Interface edits in a nanobody designed against a DUF433 domain-containing protein

The target was a DUF433 domain-containing protein from Verrucomicrobiae: MPAQTMPHIWRDASGEAWIDETPYKVVHLAAEHLAHGWSAETLHENHPDLTLAQIYAALAWFYDHAEEIESQIQTQQQKADELLKKMGSHAVQQRLSRLKAGQVS

The starting nanobody, numbered sequentially rather than by an antibody scheme, was: QVQLAETGGGLVQPGGARTLSCAASESILSIAYMGWYRQAPGKPRELVAEIKLRGSTTYGDSLKGRFTISRDNAANTVNLQMNNLAPEDTALYYCNAIAPEGLFVGYYWGQGTQVTVSS

Predicted structure:
Amino acid sequence: MPAQTMPHIWRDASGEAWIDETPYKVVHLAAEHLAHGWSAETLHENHPDLTLAQIYAALAWFYDHAEEIESQIQTQQQKADELLKKMGSHAVQQRLSRLKAGQVS
Amino acid sequence: QVQLAETGGGLVQPGGARTLSCAASESILSIAYMGWYRQAPGKPRELVAEIKLRGSTTYGDSLKGRFTISRDNAANTVNLQMNNLAPEDTALYYCNAIAPEGLFVGYYWGQGTQVTVSS
Repeated sequence: MPAQTMPHIWRDASGEAWIDETPYKVVHLAAEHLAHGWSAETLHENHPDLTLAQIYAALAWFYDHAEEIESQIQTQQQKADELLKKMGSHAVQQRLSRLKAGQVS
Repeated sequence: QVQLAETGGGLVQPGGARTLSCAASESILSIAYMGWYRQAPGKPRELVAEIKLRGSTTYGDSLKGRFTISRDNAANTVNLQMNNLAPEDTALYYCNAIAPEGLFVGYYWGQGTQVTVSS
């Protein structure tokens, strides 16, 4: 069975798709794209450490594998919701700020 | 959530060598960046070395090729080989990791291990 290849995108041993050697997976950009309706240019403005080539490759991969990636997004959203139910309001606020930022200095 | 534990610090004579090791609570194959920073008293924390998931490395400018970072997948550790140590290398050495956490990116630090090069 031929392996799928695409510039900038690769699968790790567990099958998750990464963007080059960046800390981002395709699922990260896909989630922002779907949640906010962000274009590639808007994704780039919010992730200036990525190139437009990397962003377009991630979106193309997403649309070629949409069922898989949307399932991953749903799973991660369910995990985040369960965490919120188990934390106090102050701890929840601090945790959400870190998670929603997407990067830490 | 990634937890990091450093080992290998201690007292070293000038010109000596030492290997620092950083064990991770998660598979290092799921961590995008792992590396070492150091902080000497009264100085800012500085990059020593970093290794990315697919193996590319970056070193701090002042190390003059004396340090080597590597990954040991079997031990699930990232190691820093330090050679020709000098008093200016005296610092608290921290392991660091940058990894996905859900739909976000998490940054993780160890407690640090002290390396002291006698003057």

Every structure and binding outcome described here was computed, and none was measured.

The first variant combined L53→V in the binder's CDR2 with I98→V in CDR3 and was a better predicted binder. V53 kept the leucine's contacts with target W10 and W18 and added E21, while V98 still lay against target P23. Elsewhere, binder F104 gained a backbone hydrogen bond to target H28, and binder E101 lost its salt bridge to target R95. The shorter side chains may have let the loops settle closer, although neither edit was tested alone. This variant became the working design.

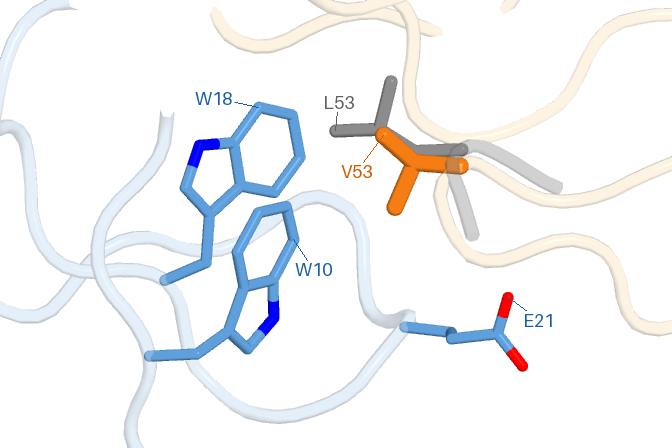
L53→V beside target W10, W18 and E21, with the old side chain gray, the new one orange and target residues blue. These views use one predicted model apiece and draw its polar contacts as dashes; the text goes by what most predictions agree on, which may be fewer bonds.

Y33→N with K52→N was predicted to be strongly deleterious. Binder Y33 had rested on target P23 and binder K52 against target E21, but the variant could not be placed reliably. Asparagine probably lacked both the ring surface that suits proline and the reach and charge that suit glutamate.

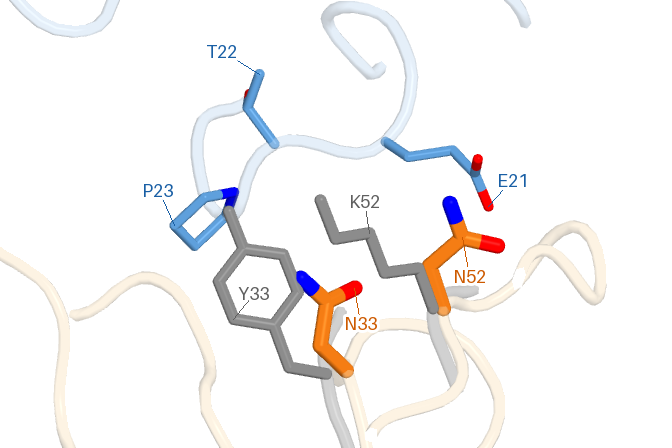
Y33→N and K52→N overlaid on the working design's pose, near target E21, T22 and P23.

G102→V, L103→N and F104→L together came out far behind in the prediction, leaving no dependable binding mode. Binder G102 and F104 had made backbone hydrogen bonds to target H28, and L103 had nestled against target V27, A31 and Q76. A stiffer backbone or a polar group in this largely nonpolar patch could each have been responsible.

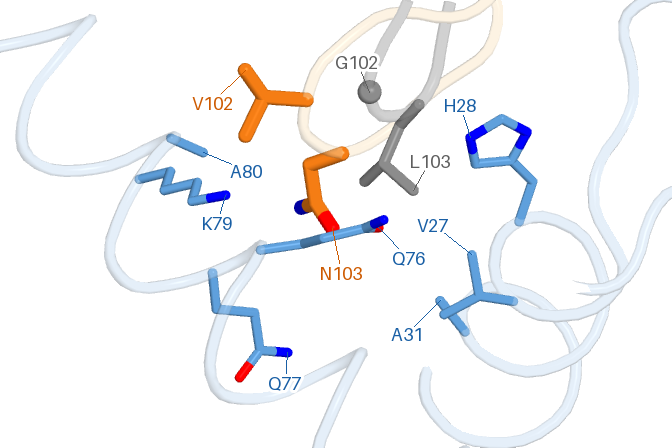
L103→N and G102→V near target V27, H28, A31 and Q76.

The reversion V53→L, paired with T58→V, gave a much poorer predicted binder. Binder V53 had touched target W10, W18 and E21, whereas T58 had no consistent partner, and the new complex was too uncertain to interpret. Leucine had fitted in the starting design, so the contacts did not explain a loss this large.

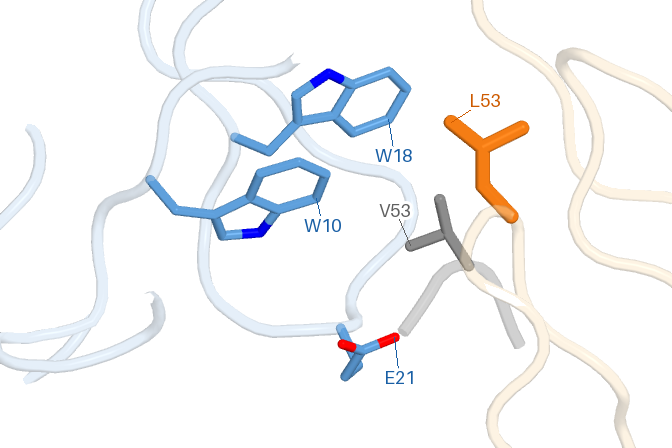
V53→L beside target W10, W18 and E21.

With I31→L and Y33→A in CDR1, the modelled interface deteriorated. Binder residue 31 only grazed target W18 in either form, while alanine at 33 gave up the tyrosine's contact with target P23. Loss of this ring-on-proline packing was the likelier cause, though the edits were not separated.

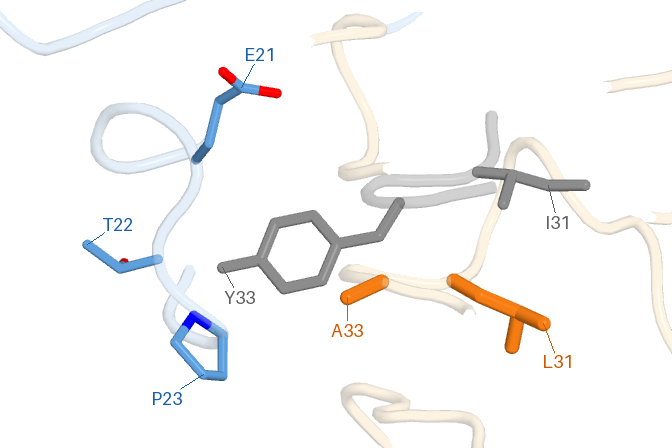
Y33→A and I31→L near target E21, T22 and P23.

R54→F alone was predicted to be deleterious. The phenylalanine kept the contacts with target W10 and E21, including the backbone hydrogen bond, and added D20, but the binder shifted. Backbone hydrogen bonds from binder G55 to target E21 and from binder G102 and F104 to target H28 disappeared. New links from binder E101 to target R95 and L99, and from the L103 backbone to target H28, evidently did not compensate. Arginine may better suit this acidic neighbourhood.

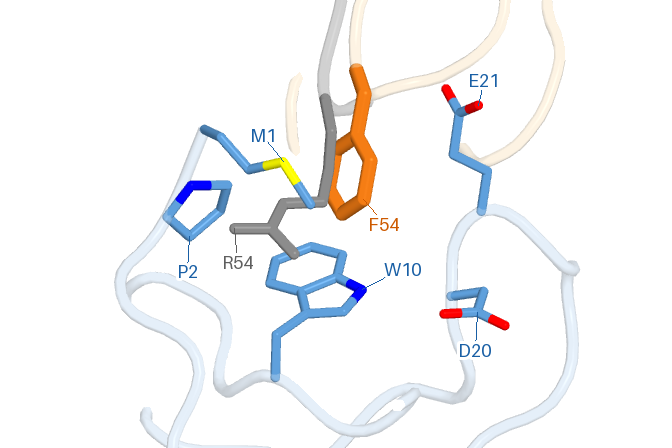
R54→F beside target W10, D20 and E21.

V53→L with F104→R came out behind in the prediction. Binder L53 retained target W10 and W18 but not E21, and R104 merely brushed target H28, without the earlier backbone hydrogen bond. Binder Y33 gained a hydrogen bond to the backbone of target E21, while G55 lost its bond to that residue. Either edit could have unsettled the fit.

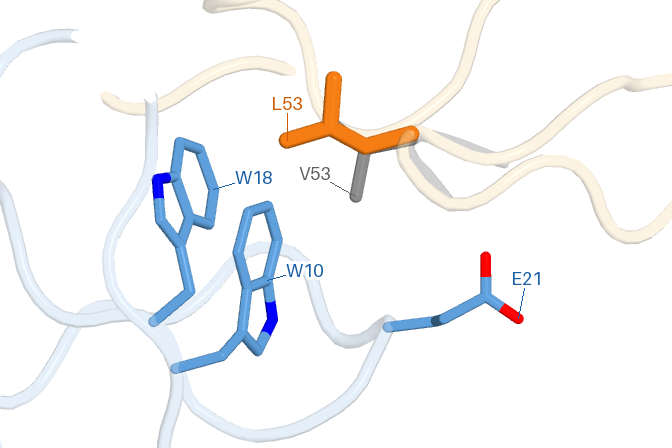
V53→L with target W10, W18 and E21.

A32→M and V53→W produced a far poorer predicted binder. Binder A32 had sat against target W18 and P23, and V53 also bordered W18. No trustworthy arrangement emerged once both were enlarged, suggesting limited room around this tryptophan.

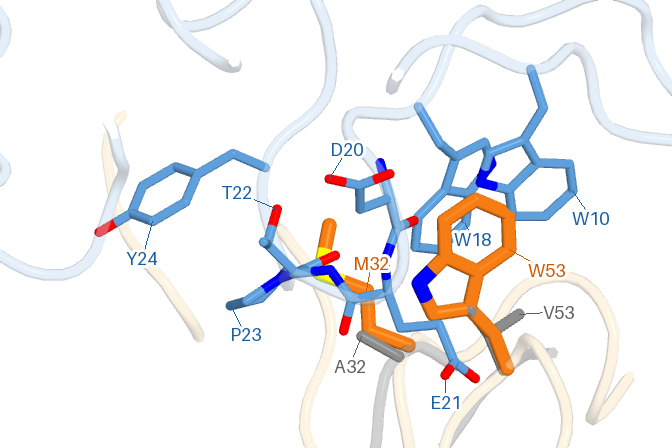
A32→M and V53→W superimposed on the working design's pose, near target W10, W18, E21 and P23.

The modelled interface deteriorated sharply with A32→F and Y33→M, and the binder's position became uncertain. The pair put a large ring where alanine had met target W18 and P23, and removed the neighbouring ring from P23. Crowding, lost packing or both were plausible causes.

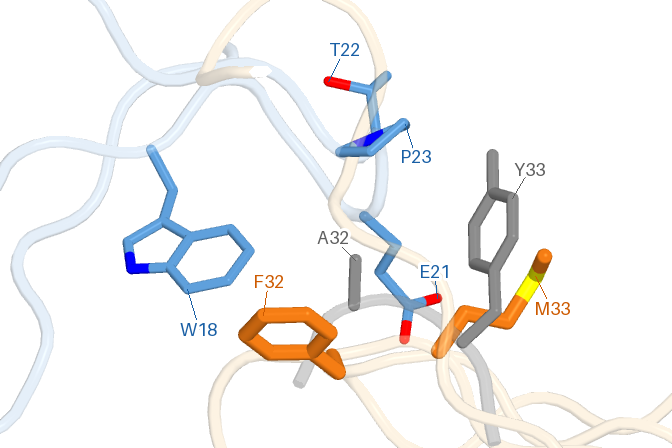
A32→F and Y33→M overlaid on the working design's pose, near target W18 and P23.

The single edit G102→T was predicted to be strongly deleterious. Threonine contacted target Q76, and the backbone hydrogen bond to target H28 passed from binder residue 102 to E101. Binder L103 meanwhile came away from target V27 and A31. Glycine probably allowed a turn that seated the leucine, a shape that a β-branched residue would adopt less easily.

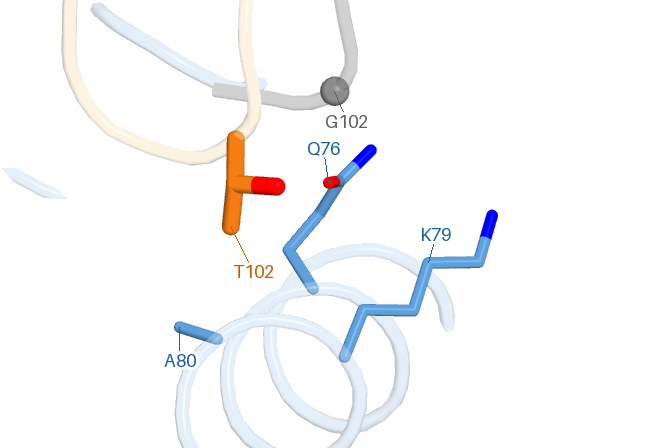
G102→T beside target Q76, K79 and A80.

L29→K, S56→Q and L103→F together fell far behind in the prediction. Binder K29 scarcely reached target W18. F103 left target V27 but kept A31 and Q76, adding I73, Q77, L99 and a backbone hydrogen bond to H28. In CDR2, binder residues 55 and 56 lost their hydrogen bonds to target E21, although R54 gained a salt bridge to it. Broader packing apparently did not make up for the disturbed polar network.

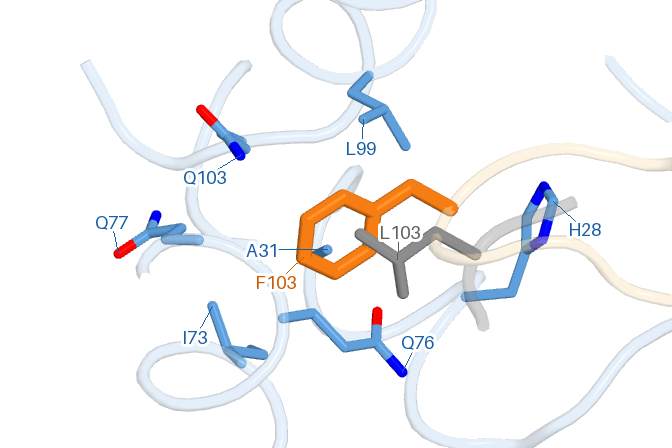
L103→F among target H28, A31, I73, Q76, Q77 and L99.

K52→N, S56→Y and L103→Q made a much poorer predicted binder, with no credible docked structure. Binder K52 and S56 had both engaged target E21, the serine through hydrogen bonds, and L103 had covered target V27, A31 and Q76. Because the polar and hydrophobic sites changed together, the loss could not be assigned to one edit.

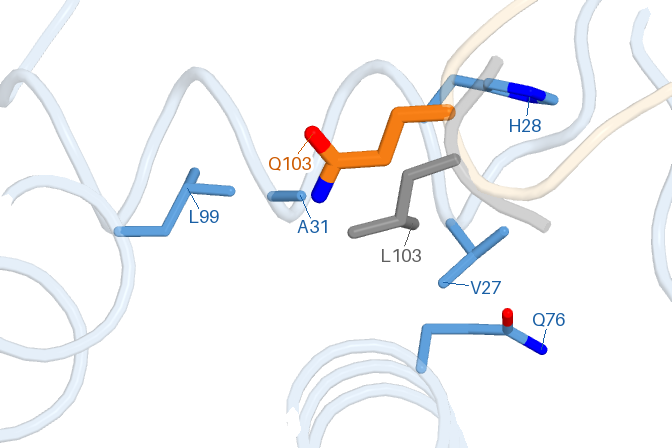
L103→Q superimposed on the working design's pose, near target V27, H28, A31 and Q76.

With V105→I alone, the modelled interface improved. Binder residue 105 contacted target P23 and Y24 both before and after, so the extra carbon presumably filled the space against these rings more completely while preserving β-branching. The edit was carried into the working design.

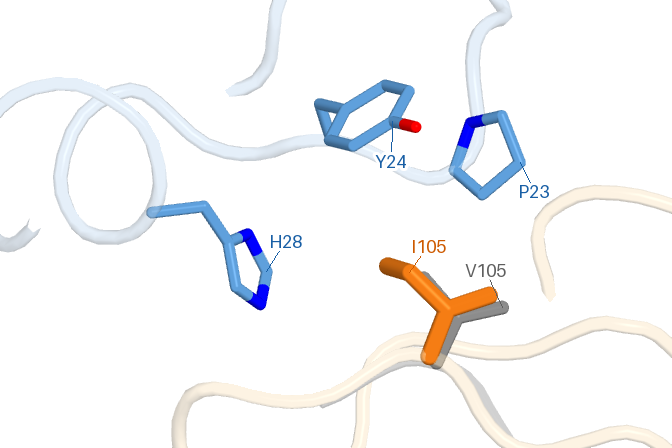
V105→I beside target P23, Y24 and H28.

R54→I was predicted to be highly deleterious, and the complex could no longer be modelled with confidence. The arginine had lain along target W10 and E21, with a backbone hydrogen bond to the latter. As with phenylalanine, the result suggested that a hydrophobic group could not replace a long, flexible, positively charged one here.

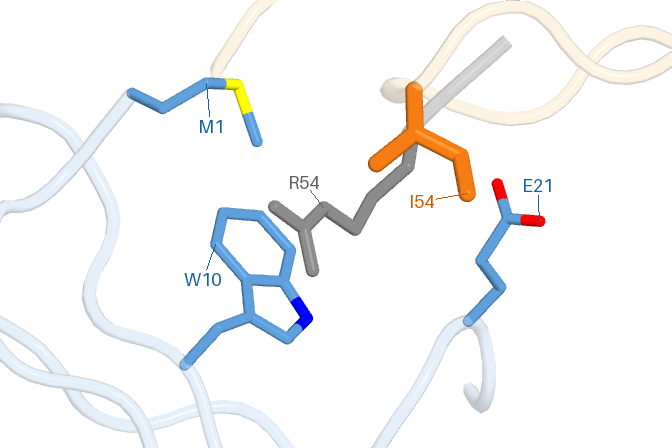
R54→I overlaid on the working design's pose, near target M1, W10 and E21.

L29→D, M34→I and F104→S together came out ahead in the prediction. Binder D29 made only marginal contact with target W18, and residue 34 still had no regular target partner. Backbone hydrogen bonds to target H28 were lost from binder residues 102 and 104 and gained from L103, while binder P100 picked up target P23. CDR3 may have seated more favourably, but the contacts did not single out a cause. All three edits entered the working design.

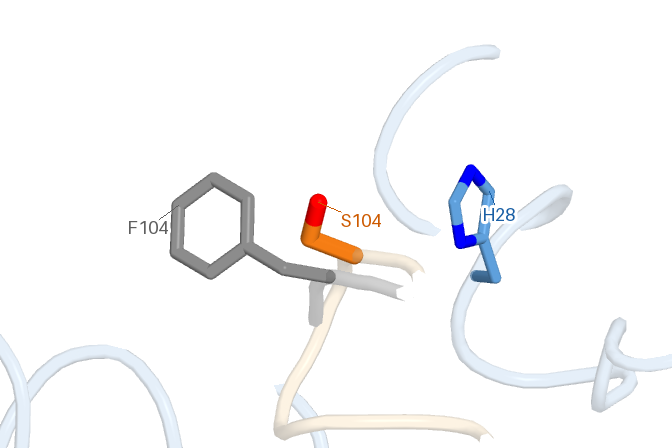
F104→S beside target H28.

D29→L, A32→Y and K52→Y yielded a far poorer predicted binder, whose placement was unresolved. Binder D29 had only skimmed target W18, whereas A32 had fitted against target W18 and P23, and K52 against target E21. The tyrosines may have crowded these sites, and the second also removed a positive charge beside the glutamate.

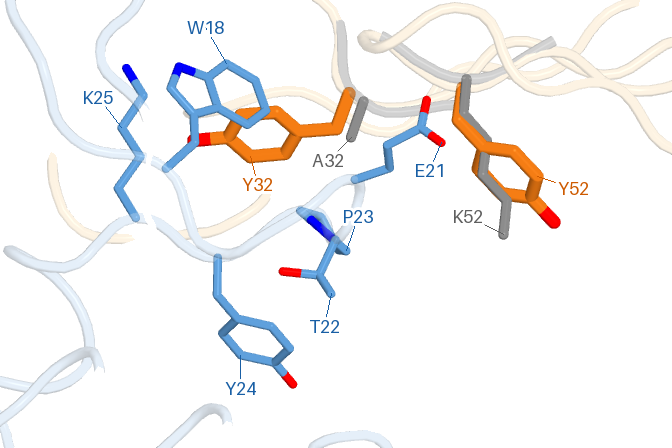
A32→Y and K52→Y superimposed on the working design's pose, near target W18, E21 and P23.

The best design overall carried L29→D, M34→I, L53→V, I98→V, F104→S and V105→I. It was a far better predicted binder than the starting nanobody and had a confidently modelled interface. Its sequence was: QVQLAETGGGLVQPGGARTLSCAASESIDSIAYIGWYRQAPGKPRELVAEIKVRGSTTYGDSLKGRFTISRDNAANTVNLQMNNLAPEDTALYYCNAVAPEGLSIGYYWGQGTQVTVSS

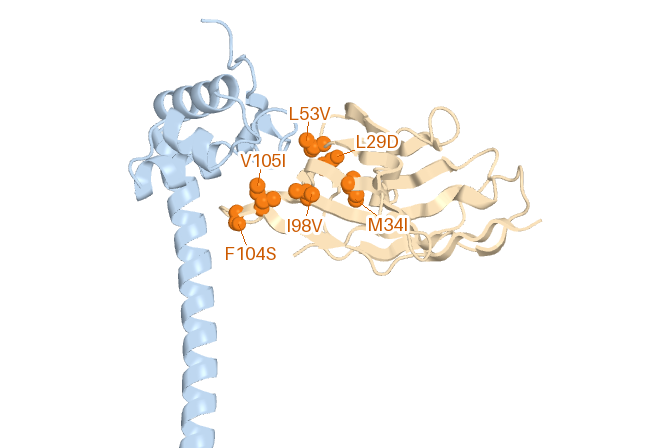
The final complex, with the target pale blue, the binder pale orange and side chains that differ from the start as orange spheres.

Taken together, the predictions favoured a binder that surrounded target E21 with CDR2, using long, basic K52 and R54, backbone hydrogen bonds from residues 54 to 56, and a small hydroxyl side chain at 56. The target's ring-rich surface of W10, W18, P23 and Y24 was best matched by small A32, aromatic Y33 and compact, nonpolar V53, V98, P100 and I105. Against the target's helices, the preferred arrangement was a flexible G102 followed by L103, which met target V27, A31 and Q76 while its backbone bonded to H28. Binder position 104 did not need a large side chain.

The predictions disfavoured hydrophobic replacements for binder R54 and threonine in place of G102, both shown by single edits. With less certainty, because the edits came in groups, they also argued against bulk at binder positions 32, 53 and 56, loss of the ring at 33 or the lysine at 52, and polar residues at 103.